# A nanobody against a hemerythrin-like domain-containing protein

The target, a hemerythrin-like domain-containing protein from Pseudomonadota: MTTIAEFMANDHQACDAKFADAEAAALTDDWSQAEPAFNAFRDGMARHFRMEEDVLFPALKSSGGPAGPVHVMLMEHAQIKELVKQMGAAVERKDAQEYGGLSETLLMVMQQHNHKEENILYPITDQILAAQRETLLGQMQAV

The starting nanobody, numbered sequentially like the target: EVQLVESGGGVVQPGGSLRLSCVASRIDVSDSWMAWYRQTPGNQRDWLATIASDGITAYADSVKGRFTVSRDNAKNTVYLQMNSLRPEDTALYYCRDDFHDYWGQGTLVTVSS

All structures and outcomes here are computed predictions, and none has been confirmed by experiment.

## CDR1 and CDR3

Problem: What is the verdict on swapping W to N at position 33, in the binder's CDR1?

Solution: Highly detrimental to predicted binding. W33 lies against target P69, V72, K116 and I120, whereas the variant cannot be placed reliably. A small amide probably cannot replace the ring's broad nonpolar surface. The starting design remains the template, meaning the best design so far.

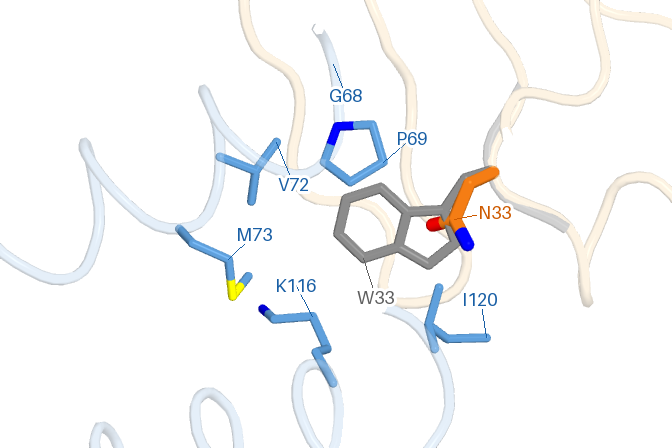
W to N at position 33, laid onto the earlier pose, with the old side chain gray, the new one orange and target residues, including P69, V72, K116 and I120, blue. Each close-up shows one of several predicted models, with close polar atoms joined by dashes; the text follows the consensus of the predictions, so the two can differ.

Problem: Does R to G at position 96, in CDR3, weaken the interaction with the target?

Solution: No, the predicted interaction tightens. R96 only grazes target P66, and G96 makes no lasting contact. Binder F99 gains packing against target P66 and P69, while binder T50 loses target G68 and binder D98 loses P66. Removing the long side chain may let the loop settle differently. This variant becomes the template.

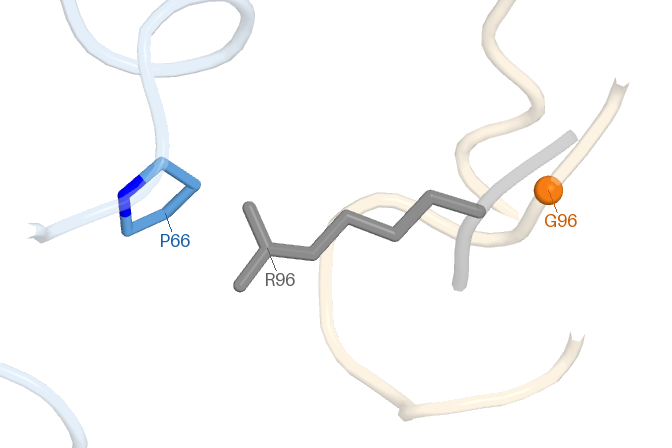
R to G at position 96, with target P66.

Problem: Comment on whether F to W at position 99, in CDR3, favours or disfavours binding.

Solution: It strongly disfavours predicted binding. F99 rests on a nonpolar patch of target P66, P69, I120 and I124, but the variant has no dependable pose. The larger ring may not fit there.

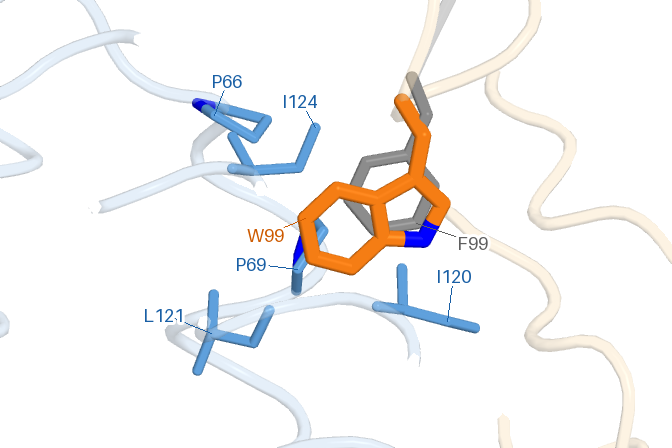
F to W at position 99, with target P66, P69, I120 and I124.

## CDR2 near target H71 and M75

Problem: Would T to N at position 57 make a stronger or a weaker candidate?

Solution: Much weaker, the prediction suggests. Binder T57 only brushes target M75, yet the variant finds no reliable placement. So slight a contact does not explain the loss.

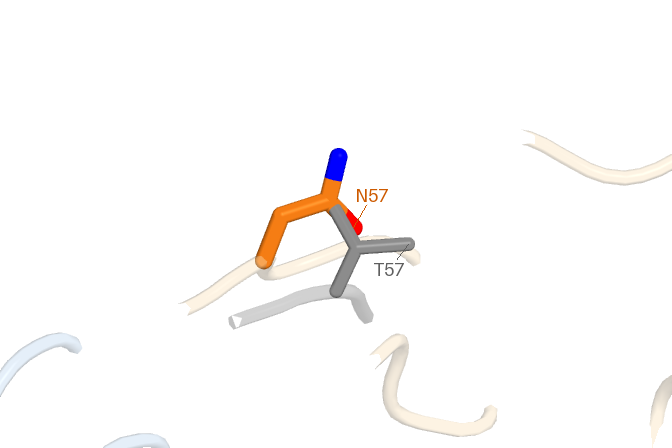
T to N at position 57, with no target residue close enough to draw.

Problem: Is binding impaired by A to S at position 58?

Solution: No, predicted binding is preserved. Binder A58 sits against target H71, while S58 hydrogen-bonds to H71 and packs against target V72. The new bond may merely repay the cost of taking a hydroxyl out of water. The template keeps alanine.

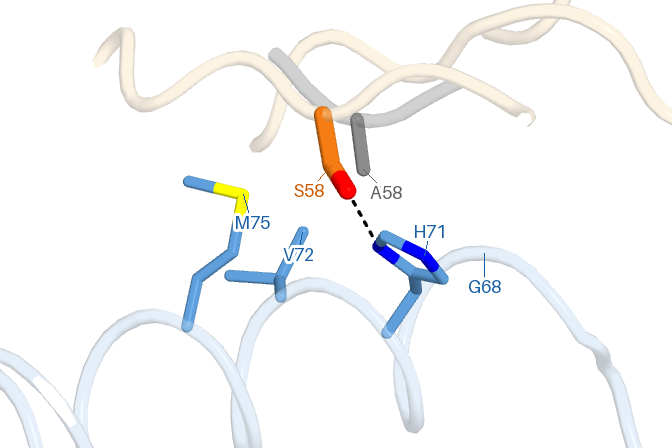
A to S at position 58, with target H71 and V72.

Problem: Sort A to R at position 58 into one of three bins: stronger binder, weaker binder, or no change.

Solution: Weaker binder, by a wide predicted margin. Alanine's contact with target H71 gives way to an uncertain pose. Since alanine and serine both fit, the site probably lacks room for a long, charged side chain.

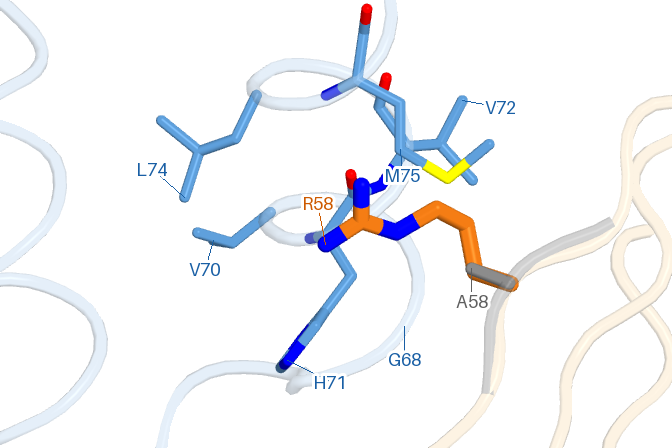
A to R at position 58, laid onto the earlier pose, with target H71, V72 and M75.

Problem: What is the verdict on Y to S at position 59?

Solution: Beneficial for predicted binding. Binder Y59 makes a backbone hydrogen bond to target H71 in the starting design, but only grazes it in the template. S59 has no persistent target contact, so the gain is presumably indirect. This variant becomes the template, carrying both G96 and S59.

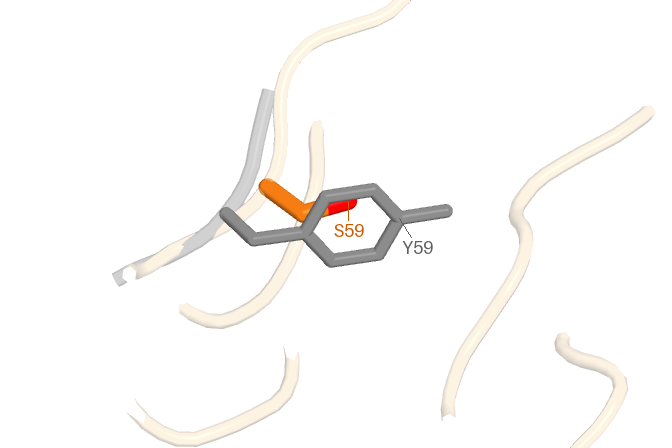
Y to S at position 59, with no target residue close enough to draw.

## The face around target P69

Problem: Does W to Q at position 33 weaken the interaction?

Solution: Yes, it greatly weakens the predicted interaction. In this template, binder W33 covers target P69, V72 and K116, and with glutamine the pose becomes unreliable. Glutamine reaches further than asparagine, but it too seems a poor substitute for a flat ring.

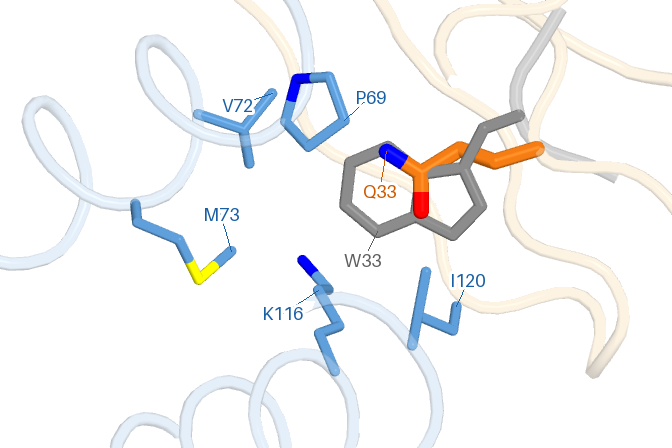
W to Q at position 33, with target P69, V72 and K116.

Problem: Comment on whether D to F at position 98, in CDR3, favours or disfavours binding.

Solution: It heavily disfavours binding in the prediction. D98 leans on target P69, and the variant has no convincing placement. Aromatic rings often pack well on proline, but this one may crowd the site or disturb the loop.

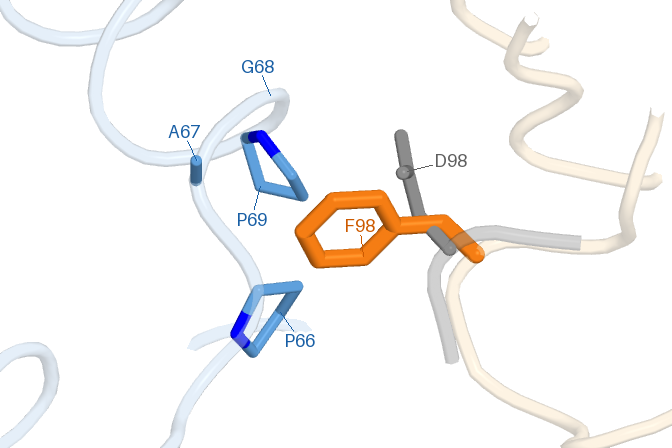
D to F at position 98, laid onto the earlier pose, with target P66 and P69.

Problem: Would W to E at position 33 make a stronger or a weaker candidate?

Solution: Far weaker, as modelled. The ring's packing against target P69, V72 and K116 again gives way to an unsettled pose. Glutamate could in principle pair with K116, but all three polar replacements fare badly, suggesting that nonpolar coverage matters more here.

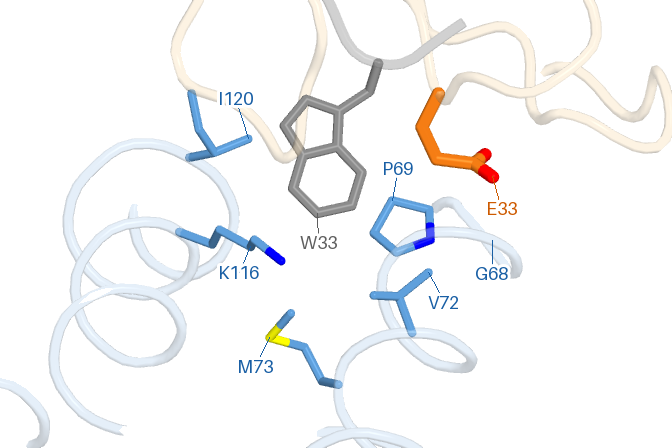
W to E at position 33, with target P69, V72 and K116.

Problem: Is binding impaired by F to E at position 99?

Solution: Yes, predicted binding is impaired. Binder F99 packs against target P66, P69, I120 and I124, whereas E99 only skims target N119, I120 and I124. Binder W33 picks up I120, which evidently does not compensate. A carboxylate is probably a poor match for this greasy patch.

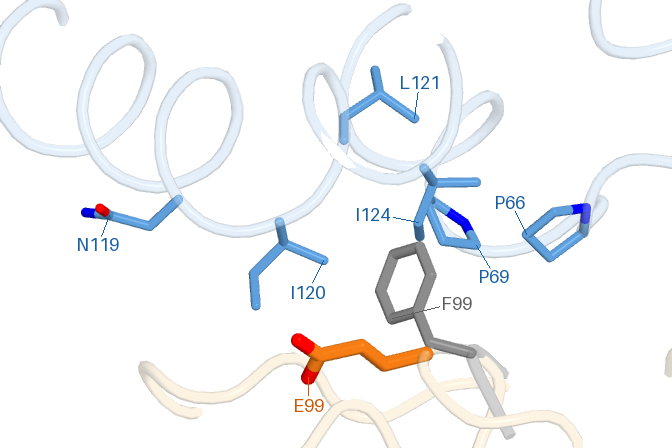
F to E at position 99, with target P66, P69, N119, I120 and I124.

## CDR2 and CDR3 along the target helices

Problem: Sort T to L at position 57, in CDR2, into one of three bins: stronger binder, weaker binder, or no change.

Solution: Weaker binder, as predicted. Both threonine and leucine make only glancing contact with target M75. The extra hydrocarbon adds no packing, and the contacts leave the decline unexplained.

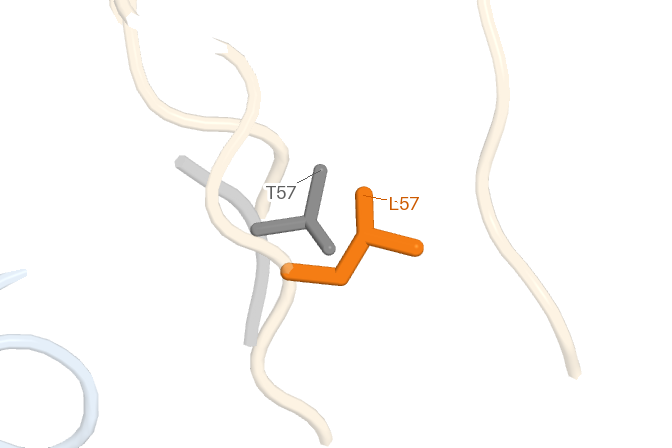
T to L at position 57, with no target residue close enough to draw.

Problem: What is the verdict on I to L at position 56, in CDR2?

Solution: Severely detrimental to predicted binding. I56 packs against target V72, and L56 keeps that contact while also reaching target E76. Moving the branch point may alter the fit or press a nonpolar group against E76's charge. An added contact need not be a helpful one.

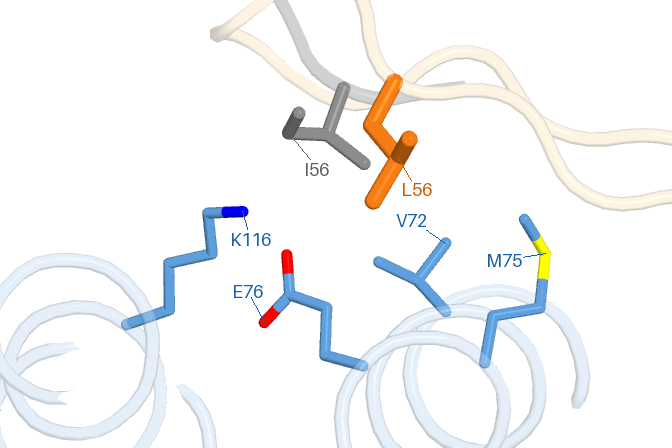
I to L at position 56, with target V72 and E76.

Problem: Does D to E at position 54, in CDR2, weaken the interaction?

Solution: Yes, the predicted interaction weakens sharply. D54 packs against target K116 and forms a salt bridge with it, despite the like charge of target E76 nearby. The variant keeps the charge but loses a reliable pose. The extra methylene may misalign the bridge or bring the two acids closer.

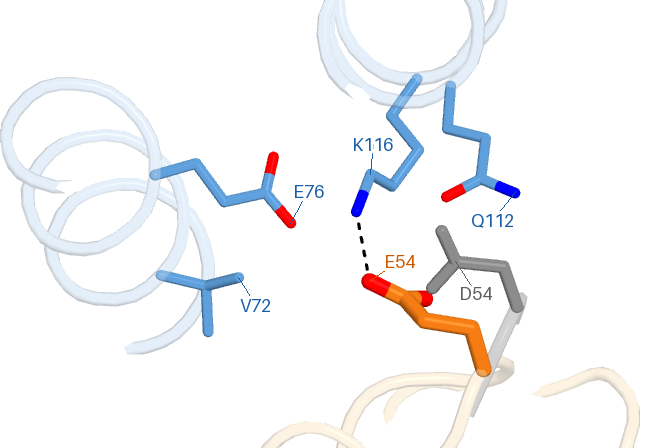
D to E at position 54, with target E76 and K116.

Problem: Comment on whether F to L at position 99, in CDR3, favours or disfavours binding.

Solution: It is predicted to disfavour binding strongly. L99 keeps target I120 but gives up P66, P69 and I124, while binder W33 gains I120. Leucine fares worse than glutamate relative to the same template, so being nonpolar is apparently not enough.

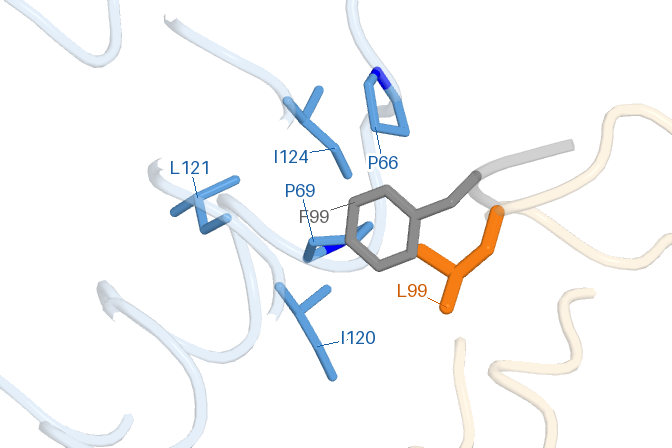
F to L at position 99, with target P66, P69, I120 and I124.

Problem: Would D to L at position 54 make a stronger or a weaker candidate?

Solution: A much weaker one, by prediction. Leucine removes any repulsion from target E76, but it cannot form the salt bridge to target K116, and the variant has no trustworthy pose. Taken with the glutamate result, this suggests that the site needs both aspartate's charge and its short reach.

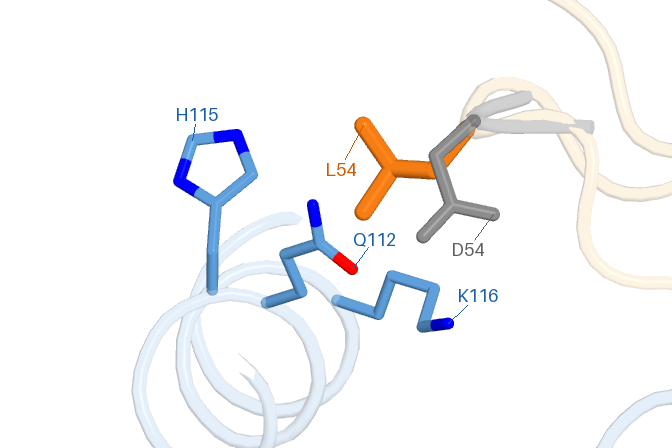
D to L at position 54, laid onto the earlier pose, with target Q112, H115 and K116.

Problem: Is binding impaired by F to V at position 99?

Solution: No, it is expected to be preserved. V99 loses target P66 and P69, and binder D98 also loses P69, but valine still packs against target I120 and I124. Among the replacements at 99, only valine is seen packing on both isoleucines, and only valine holds level, so that pair may matter most. The template keeps phenylalanine.

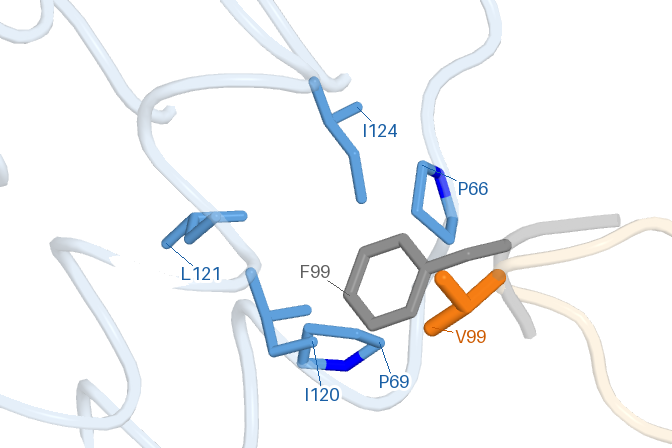
F to V at position 99, with target P66, P69, I120 and I124.

Problem: Sort T to F at position 57 into one of three bins: stronger binder, weaker binder, or no change.

Solution: No change in predicted binding. Like threonine, binder F57 just brushes target M75. The contacts do not explain why phenylalanine is tolerated when asparagine and leucine are not. The template keeps threonine.

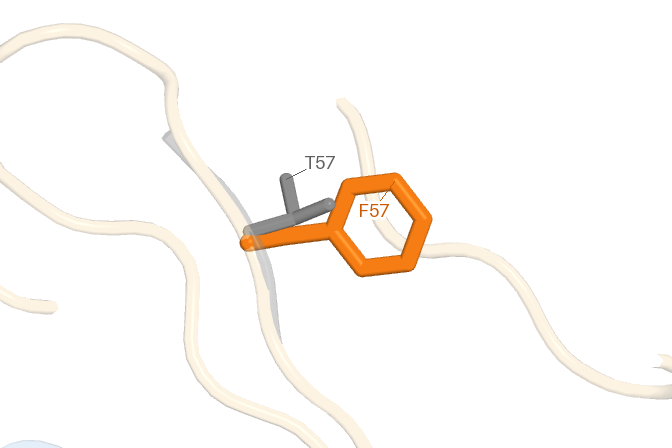
T to F at position 57, with no target residue close enough to draw.

## What the target wants from a binder

The best design carries two swaps, R to G at position 96 and Y to S at position 59: EVQLVESGGGVVQPGGSLRLSCVASRIDVSDSWMAWYRQTPGNQRDWLATIASDGITASADSVKGRFTVSRDNAKNTVYLQMNSLRPEDTALYYCGDDFHDYWGQGTLVTVSS

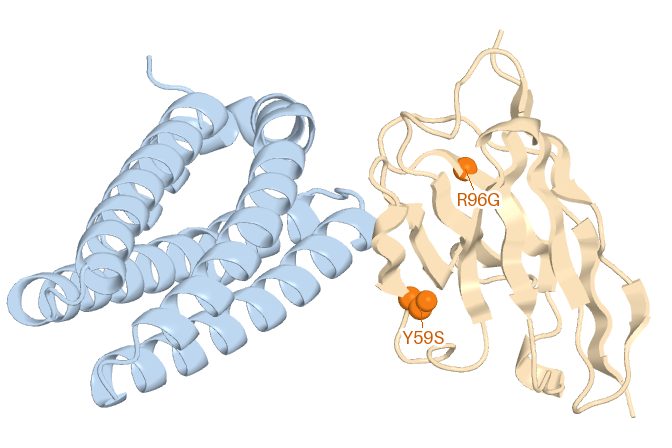
The whole final complex, with the target pale blue, the binder pale orange and the side chains that differ from the start as orange spheres.

This design is predicted to bind far better than the start, although its modelled interface is only moderately certain. Both swaps trim large side chains that make little contact with the target.

The predictions favour keeping the binder residues that carry the interface. W33 spreads a broad ring over target P69, V72 and K116. Position 99 appears to need a nonpolar side chain that meets both target I120 and I124, as phenylalanine and valine do. D54 offers a short acid to target K116, branched I56 fits against V72, and D98 rests on P69. Position 58 suits a small residue, alanine or serine, beside target H71 and V72. Binder W47 lies on target A67, G68 and H71, and binder T50 touches G68 in the final design, though neither is tested by a swap.

The predictions argue against small polar or acidic residues at binder position 33, bulky ones at 58 and 98, asparagine or leucine at 57, and tryptophan, leucine or glutamate at 99. Even the conservative swaps D to E at position 54 and I to L at position 56 are strongly disfavoured, which suggests that this target is as particular about shape as about chemistry.